Designing a minibinder against an alphaproteobacterial globin domain

The target is a globin domain-containing protein from Alphaproteobacteria: MSAAIEARVAKSSNRLALARAGSAEISLTPGQKRLIRESFRKLEPALDLVGLLFYLKLFRLDPSFRDRFGSDPKTQGRKFMAAVKLTIISLNHEDGLAPTLKLLGVRHRQLGIKVRDYRTMAKAWMWTLERSLEKSFTRETKDVWTKFLAQVSYILSGSEAALLRSVGGSARV

The starting design is a 67-residue minibinder: MSKEEKEKELARKAFKAIAKSFRTGDDEALKELREEVKKDPDVPESLKEAIEFLLAWVDFLKGFKPR

Predicted structure:
């Protein structure tokens, strides 16, 4: 039963990550941004637990992540949740979000983070949202978060060559 | 100086601080920039938010080992 649900989530995440968003931008309507912010706000009373659930699910999906982190899952979960919160706050001023994500993507690649790692993290996060929001995890909420994560993942993973050219190879800047 | 020139200088400082943090793992320059911009009412809120965003993700990634 749960395996069929997980397979559908995995398939959906893979297709959306490759959906040709085409754009190196965050493209959400104001209503979609509000839905992201409002659903995240419901998690705030329990962010420590939510972060821990994310990490334990991440490790279950891909045990090699255990070897990648030097801190315990509770500490890493807390840091992850703080960073996610600031990402969501940045939706208010999205002119800066995409360039900032492109720079972050360079650091991810230096650390050996691959496209499949973004997919696995997205699966773990979507599972965490579903468990944490329960009845508030509507189809609309799921669809909006899926779109958002696909756009973020594309920017983080898809802009590396362009950024390297502008920083390392061009005197134009 | 002009507001536009001040913003360009802050962007330059931010880029250098980010590059140092990525190159070495040392985020002290970025932390110093955060404190500098907090005191300056002319700095756009979006730049202040971008600095906090980067510091949070850098801190998260410090726990992540290279492959």
């Amino acid at each position: 039963m749960s395996a069929a649900i997980e397979a559908r989530v995995a398939k959906s995440s893979n297709r959306l990550a490759l959906a040709r968003a085409g754009s190196a931008e965050i493209s959400l309507t104001p209503g979609q941004k509000r839905l992201i912010r409002e659903s995240f706000r419901k998690l705030e009373p329990a962010l420590d637990l939510v972060g821990l659930l994310f990490y334990l699910k991440l490790f279950r999906l891909d045990p090699s992540f255990r070897d990648r982190f030097g801190s315990d899952p509770k500490t890493q979960g807390r840091k992850f949740m703080a960073a996610v919160k600031l990402t969501i706050i940045s939706l208010n001023h999205e002119d800066g979000l995409a360039p900032t994500l492109k720079l972050l993507g360079v650091r991810h690649r230096q650390l050996g983070i691959k496209v499949r790692d973004y997919r696995t993290m997205a699966k773990a996060w979507m599972w965490t949202l579903e468990r944490s929001l329960e009845k508030s995890f509507t189809r609309e909420t799921k669809d909006v978060w899926t779109k958002f994560l696909a756009q973020v993942s594309y920017i983080l993973s898809g802009s590396e060559a362009a950024l390297l050219r502008s920083v390392g190879g061009s005197a134009r800047v | 100086m002009s507001k536009e020139e001040k913003e360009k200088e802050l962007a330059r400082k931010a880029f250098k601080a980010i590059a140092k943090s990525f190159r070495t793992g040392d985020d002290e320059a970025l932390k110093e920039l955060r404190e500098e911009v907090k005191k300056d009412p002319d700095v756009p809120e979006s730049l202040k938010e971008a600095i906090e965003f980067l510091l949070a993700w850098v801190d998260f990634l410090k726990g992540f080992k290279p492959r």

The site is mostly helical. On the target it includes nonpolar residues such as Phe80, Leu103, Leu104 and Leu111, and positively charged ones such as Arg68, Lys79 and Arg107. All structures and effects described here come from computation, not experiment. The starting design has no reliable modelled position on the target.

The first step combines L54V, F64R and K65E, and is predicted to bind worse than the start. It shrinks a side chain in the binder's third helix and alters the charges on its tail, the loop that ends the chain. Neither version docks convincingly, so contacts offer no explanation.

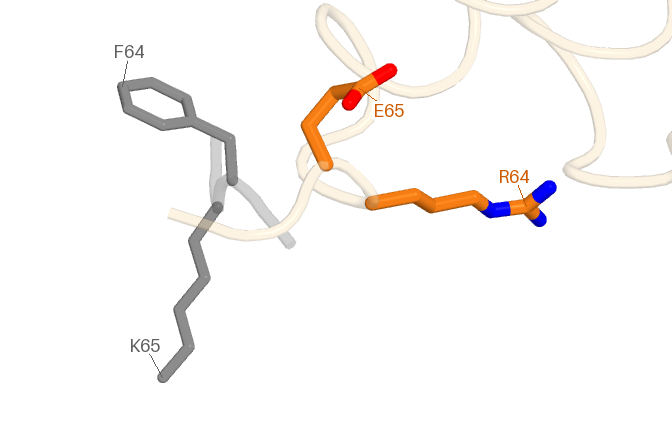
F64R and K65E, with the old binder overlaid on the new pose and no target residue near enough to draw; close-ups show old side chains in gray, new ones in orange and target residues in blue. Each close-up shows one of several predicted models, with close polar atoms joined by dashes; the description keeps to bonds found in a majority of the models.

I18W with F53Y is expected to hurt. Both add bulk, in the first and third helices respectively, and the placement stays uncertain. The start remains the best design so far.

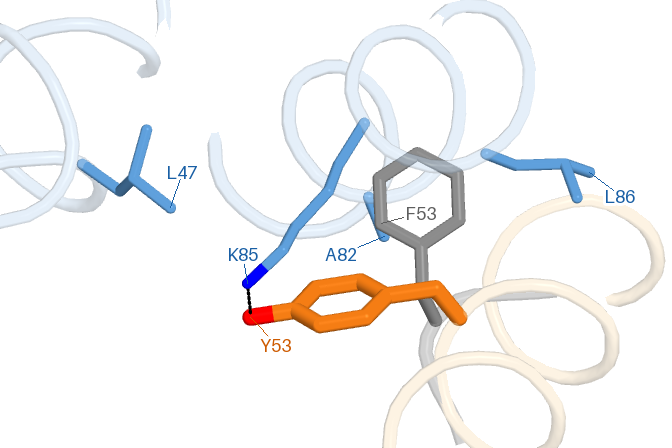
F53Y, with the old binder overlaid on the new pose, beside target Leu47, Ala82, Lys85 and Leu86.

Next come E52S, F60Y and F64Y, which together score below the start. The third helix loses a charge, and rings in that helix and the tail gain hydroxyls, but no dependable interface appears.

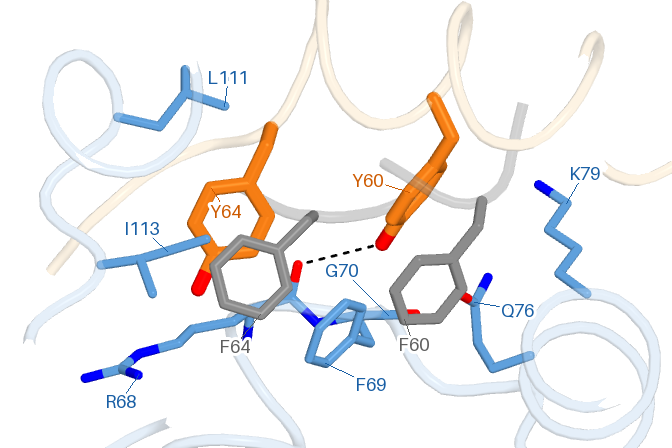
F64Y and F60Y with target residues including Arg68, Phe69, Gln76 and Lys79.

P44K is predicted to make little difference and is not kept. The lysine, in the loop before the binder's third helix, finds no lasting partner on the target.

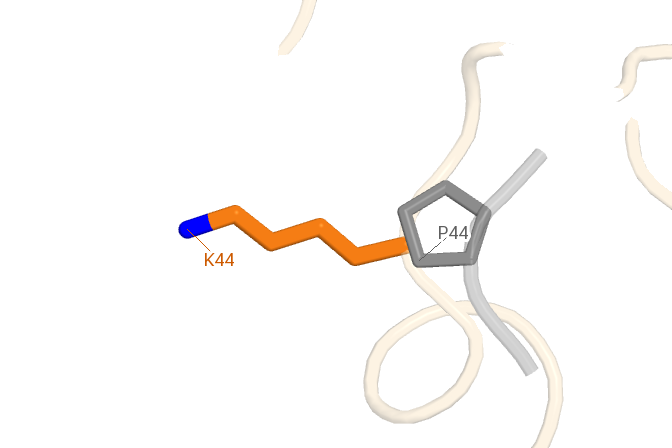
P44K, with no target residue close enough to show.

L47M scores level with the start. It trades one nonpolar side chain for a more flexible one in the third helix, and the pose remains unresolved.

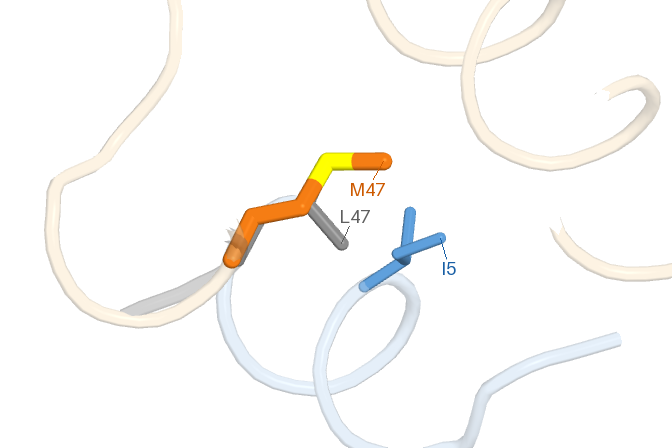
L47M near target Ile5.

Combining P44K, G63A and F64Y leaves the modelled interaction about as strong as before. In the tail, Tyr64 hydrogen-bonds to target Arg68 and rests against Arg68, Phe69, Leu111 and Ile113. Ala63 only grazes the target, and Lys44 has no steady contact. The start stays in place.

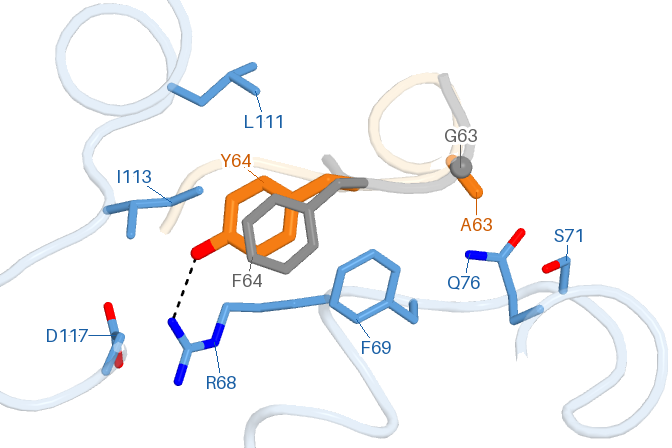
F64Y and G63A with target residues including Arg68, Phe69, Leu111 and Ile113.

With K16E, K48R and P66K, the modelled interaction gets weaker. These changes fall in the first helix, third helix and tail, and without a trustworthy pose the loss cannot be traced to any one.

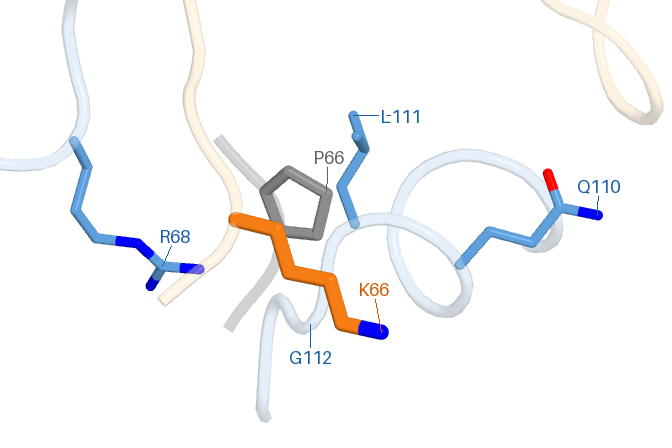
P66K, with the old binder overlaid on the new pose, near target Arg68, Gln110, Leu111 and Gly112.

V58L is predicted to bind far better and becomes the best design so far. The binder now has a defined pose, with Leu58 in the third helix lying against target Arg107. Leucine reaches farther than valine and favors a helix more, so it may both meet the arginine's hydrocarbon stem and steady the helix that faces the target.

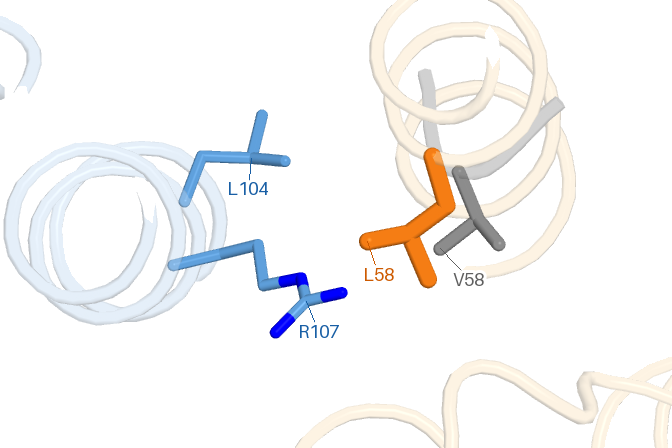
V58L beside target Leu104 and Arg107.

Adding F15Y to this design is predicted to be very damaging. Neither ring at this first-helix position makes steady contact with the target, yet binder Phe22 loses its backbone hydrogen bond to target Arg107, Glu49 leaves target His93, and Leu54 leaves target Leu104. The effect appears indirect, and the contacts do not reveal its cause.

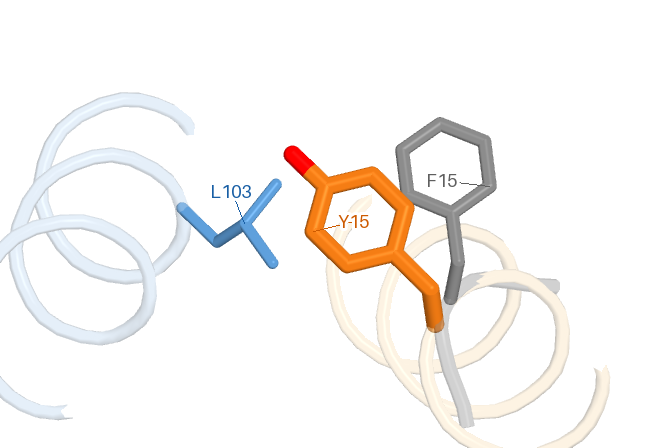
F15Y, with the old binder overlaid on the new pose, near target Leu103.

F22L with A50P scores far below the best design so far. Phe22, in the first helix, had covered target Leu103, Val106 and Arg107, while Ala50 just brushed target Gly96 and Thr100. Now the pose becomes unreliable. A proline could disrupt the third helix, though the smaller residue at 22 may share the blame.

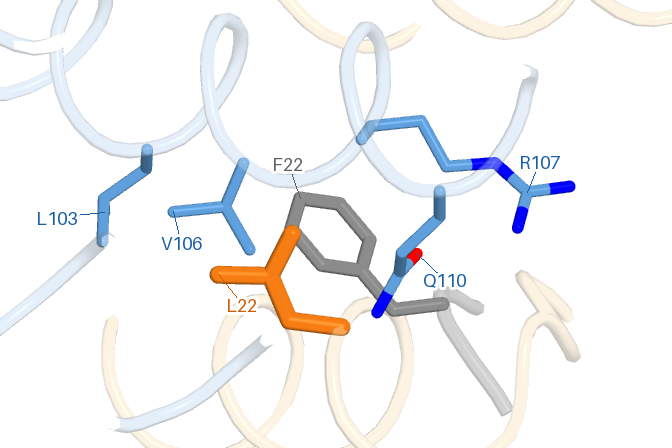
F22L beside target Leu103, Val106, Arg107 and Gln110.

The trio F22M, R23E and F64Y is expected to help, and all three are carried forward. Met22 keeps the packing on target Leu103 and Val106 but gives up the contacts with Arg107. Arg23 had no steady partner, whereas Glu23 lightly touches target Arg107 and Gln110, where a negative charge plausibly fits better. Tyr64 keeps most of the phenylalanine's packing and adds a hydrogen bond to target Arg68. Elsewhere, binder Phe60 gains target Tyr55 and Glu49 loses target Ile89. The credit belongs to the group.

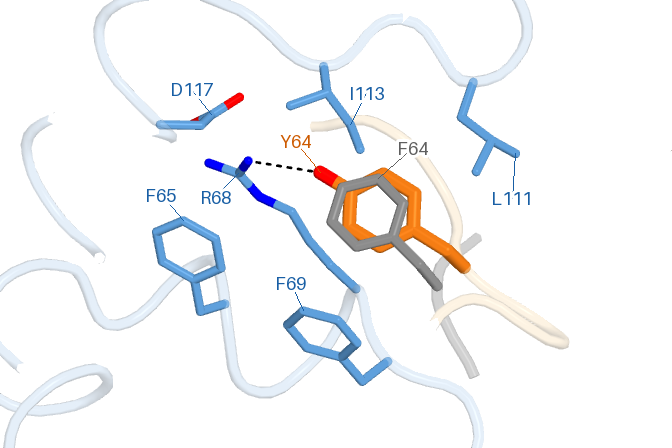
F64Y with target residues including Arg68, Phe69, Leu111 and Ile113.

F53K makes the modelled interaction much weaker. From the third helix, Phe53 had nestled among target Thr87, Leu97, Thr100, Leu101 and Leu104. With lysine the binder no longer settles into a pose, probably because this largely nonpolar patch is a poor home for a charge.

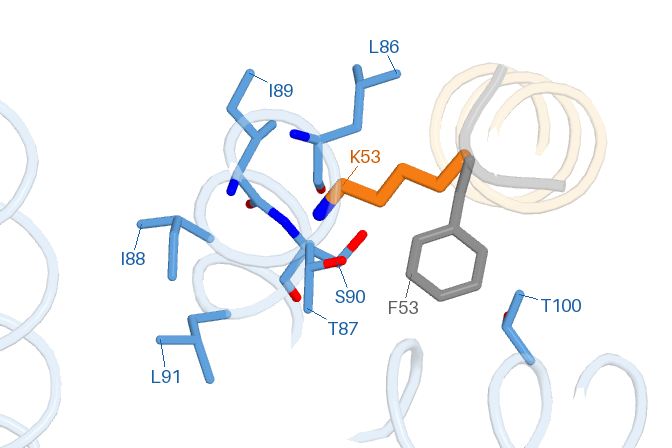
F53K, overlaid on the earlier design's pose, near target residues including Leu86, Thr87, Ser90 and Thr100.

M22R, E52A and R67Q together are predicted to bind far worse. Arg22 keeps target Val106 but loses Leu103, and brings positive charge near target Arg107. Ala52 touches target Leu86, as the glutamate did. At the tail's tip, Gln67 packs against target Arg68 and removes the like-charge encounters with Arg68 and Arg116, but forfeits a salt bridge to target Asp62. New hydrogen bonds from binder Ser21 to target Arg107 are not enough to compensate.

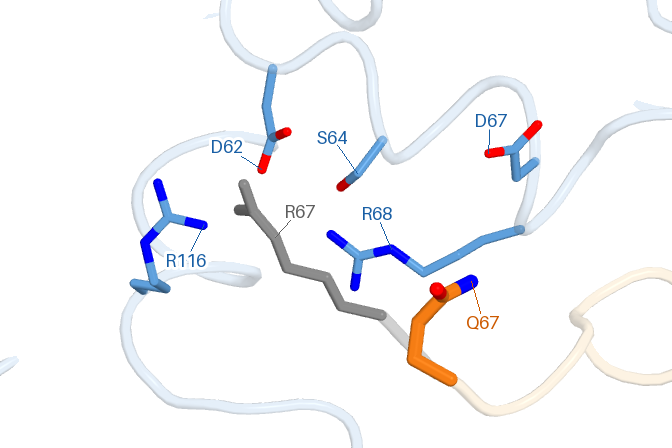
R67Q with target Asp62, Ser64, Asp67, Arg68 and Arg116.

P44K, tried on the current design, is predicted to be tolerated, with no clear gain. Unlike the proline, the lysine reaches target Met1, but a contact with the end of a chain may be worth little. Pro44 stays.

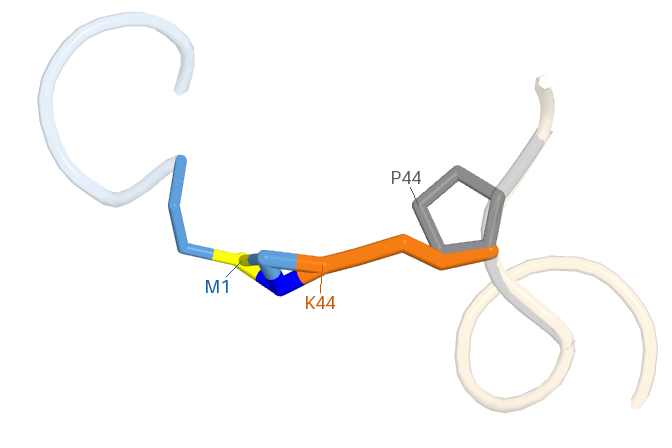
P44K, with the old binder overlaid on the new pose, beside target Met1.

E23S with K65F is expected to hurt badly. Glu23 had lain at the edge of target Arg107 and Gln110, and Lys65 had formed a backbone-to-backbone hydrogen bond with target Arg68. The variant has no dependable pose. That bond does not need a lysine side chain, so the contacts do not fully explain the loss.

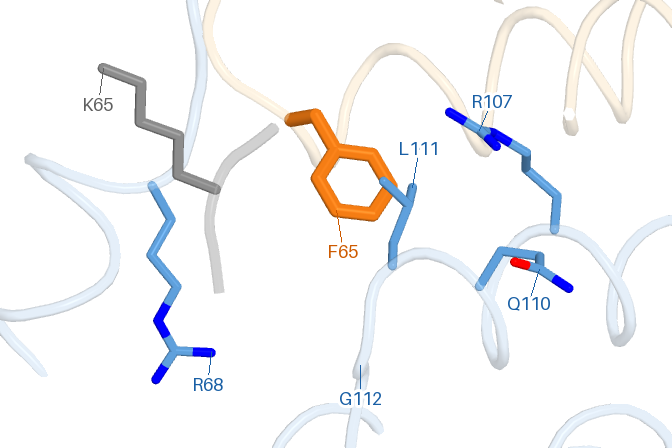
K65F, overlaid on the earlier design's pose, near target residues including Arg68, Arg107 and Leu111.

F15Y paired with E49I scores above the best design so far and replaces it. In the third helix, Glu49 had touched and hydrogen-bonded to target His93. Ile49 gives up the bond but packs against target Ile89, Ser90 and His93, which suggests this spot welcomes a nonpolar side chain. Binder Met22 also gains target Leu104, and Glu45 reaches target His93. Tyr15 still has no steady contact and was harmful alone in an earlier design, so Ile49 is the likelier contributor, though it is not tested separately.

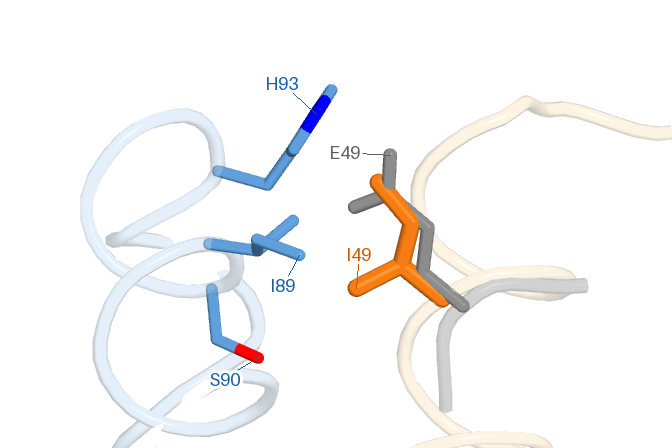
E49I beside target Ile89, Ser90 and His93.

L61P is predicted to be severely damaging. Leu61, late in the third helix, had rested on target Leu111, and with proline the pose is no longer reliable. Proline offers less nonpolar reach and cannot donate a backbone hydrogen bond, so it probably costs both packing and helix shape.

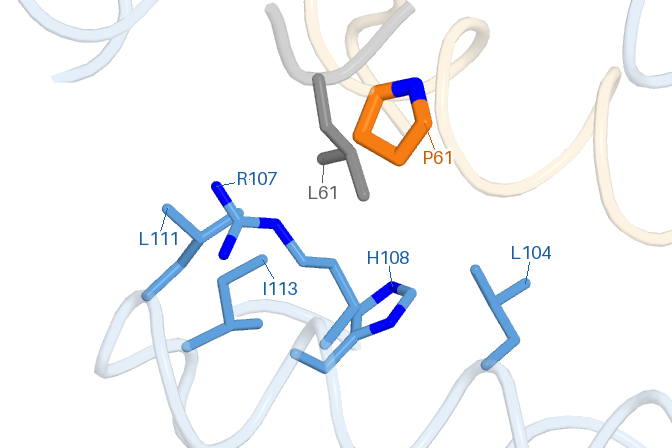
L61P, overlaid on the earlier design's pose, near target Leu104, Arg107, His108, Leu111 and Ile113.

M22F and E23R, a return to the starting residues, weaken the modelled interaction. Phe22 regains the backbone hydrogen bond to target Arg107 but lacks methionine's contacts with Leu104 and Val106, and Arg23 loses the glutamate's light touch on the target. Since Tyr64 is unchanged, the Met22 and Glu23 pair seems to have value of its own.

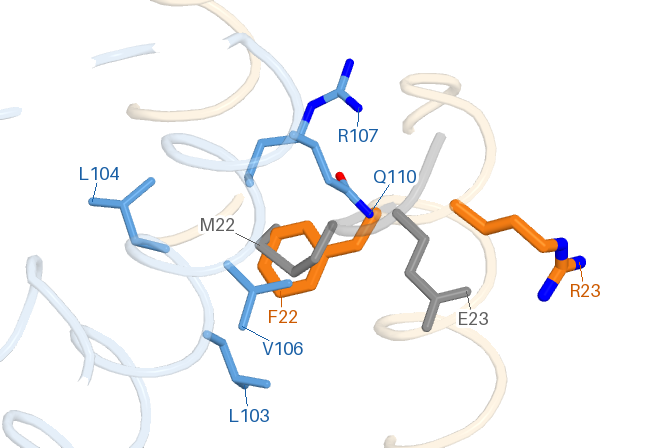
M22F and E23R with target Leu103, Leu104, Val106, Arg107 and Gln110.

The best design overall carries F15Y, F22M, R23E, E49I, V58L and F64Y. It has a confidently modelled interface and is predicted to bind far better than the start: MSKEEKEKELARKAYKAIAKSMETGDDEALKELREEVKKDPDVPESLKIAIEFLLAWLDFLKGYKPR

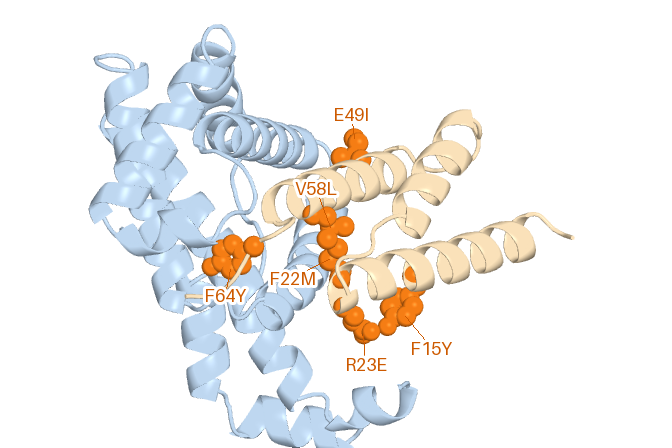
The final complex, with the target in pale blue, the binder in pale orange and side chains that differ from the start as orange spheres.

Against this target, the predictions favor an unbroken third helix with a nonpolar face. They call for leucine at binder position 58 against target Arg107, phenylalanine at 53 by target Leu97, Leu101 and Leu104, leucine at 61 on target Leu111, and probably isoleucine at 49 by target Ile89. Binder Trp57 packs by target Phe80 and hydrogen-bonds to Thr87, Phe60 sits among target Tyr55, Phe69 and Phe80, and Asp59 forms a salt bridge with target Lys79, though none of these is tested individually.

Around that helix, the models prefer Met22 with Glu23 beside target Leu103 to Arg107, and support an aromatic residue at 64, where tyrosine can hydrogen-bond to target Arg68. They argue against prolines in the third helix, lysine at 53 and, less certainly, arginine at 22 or 23.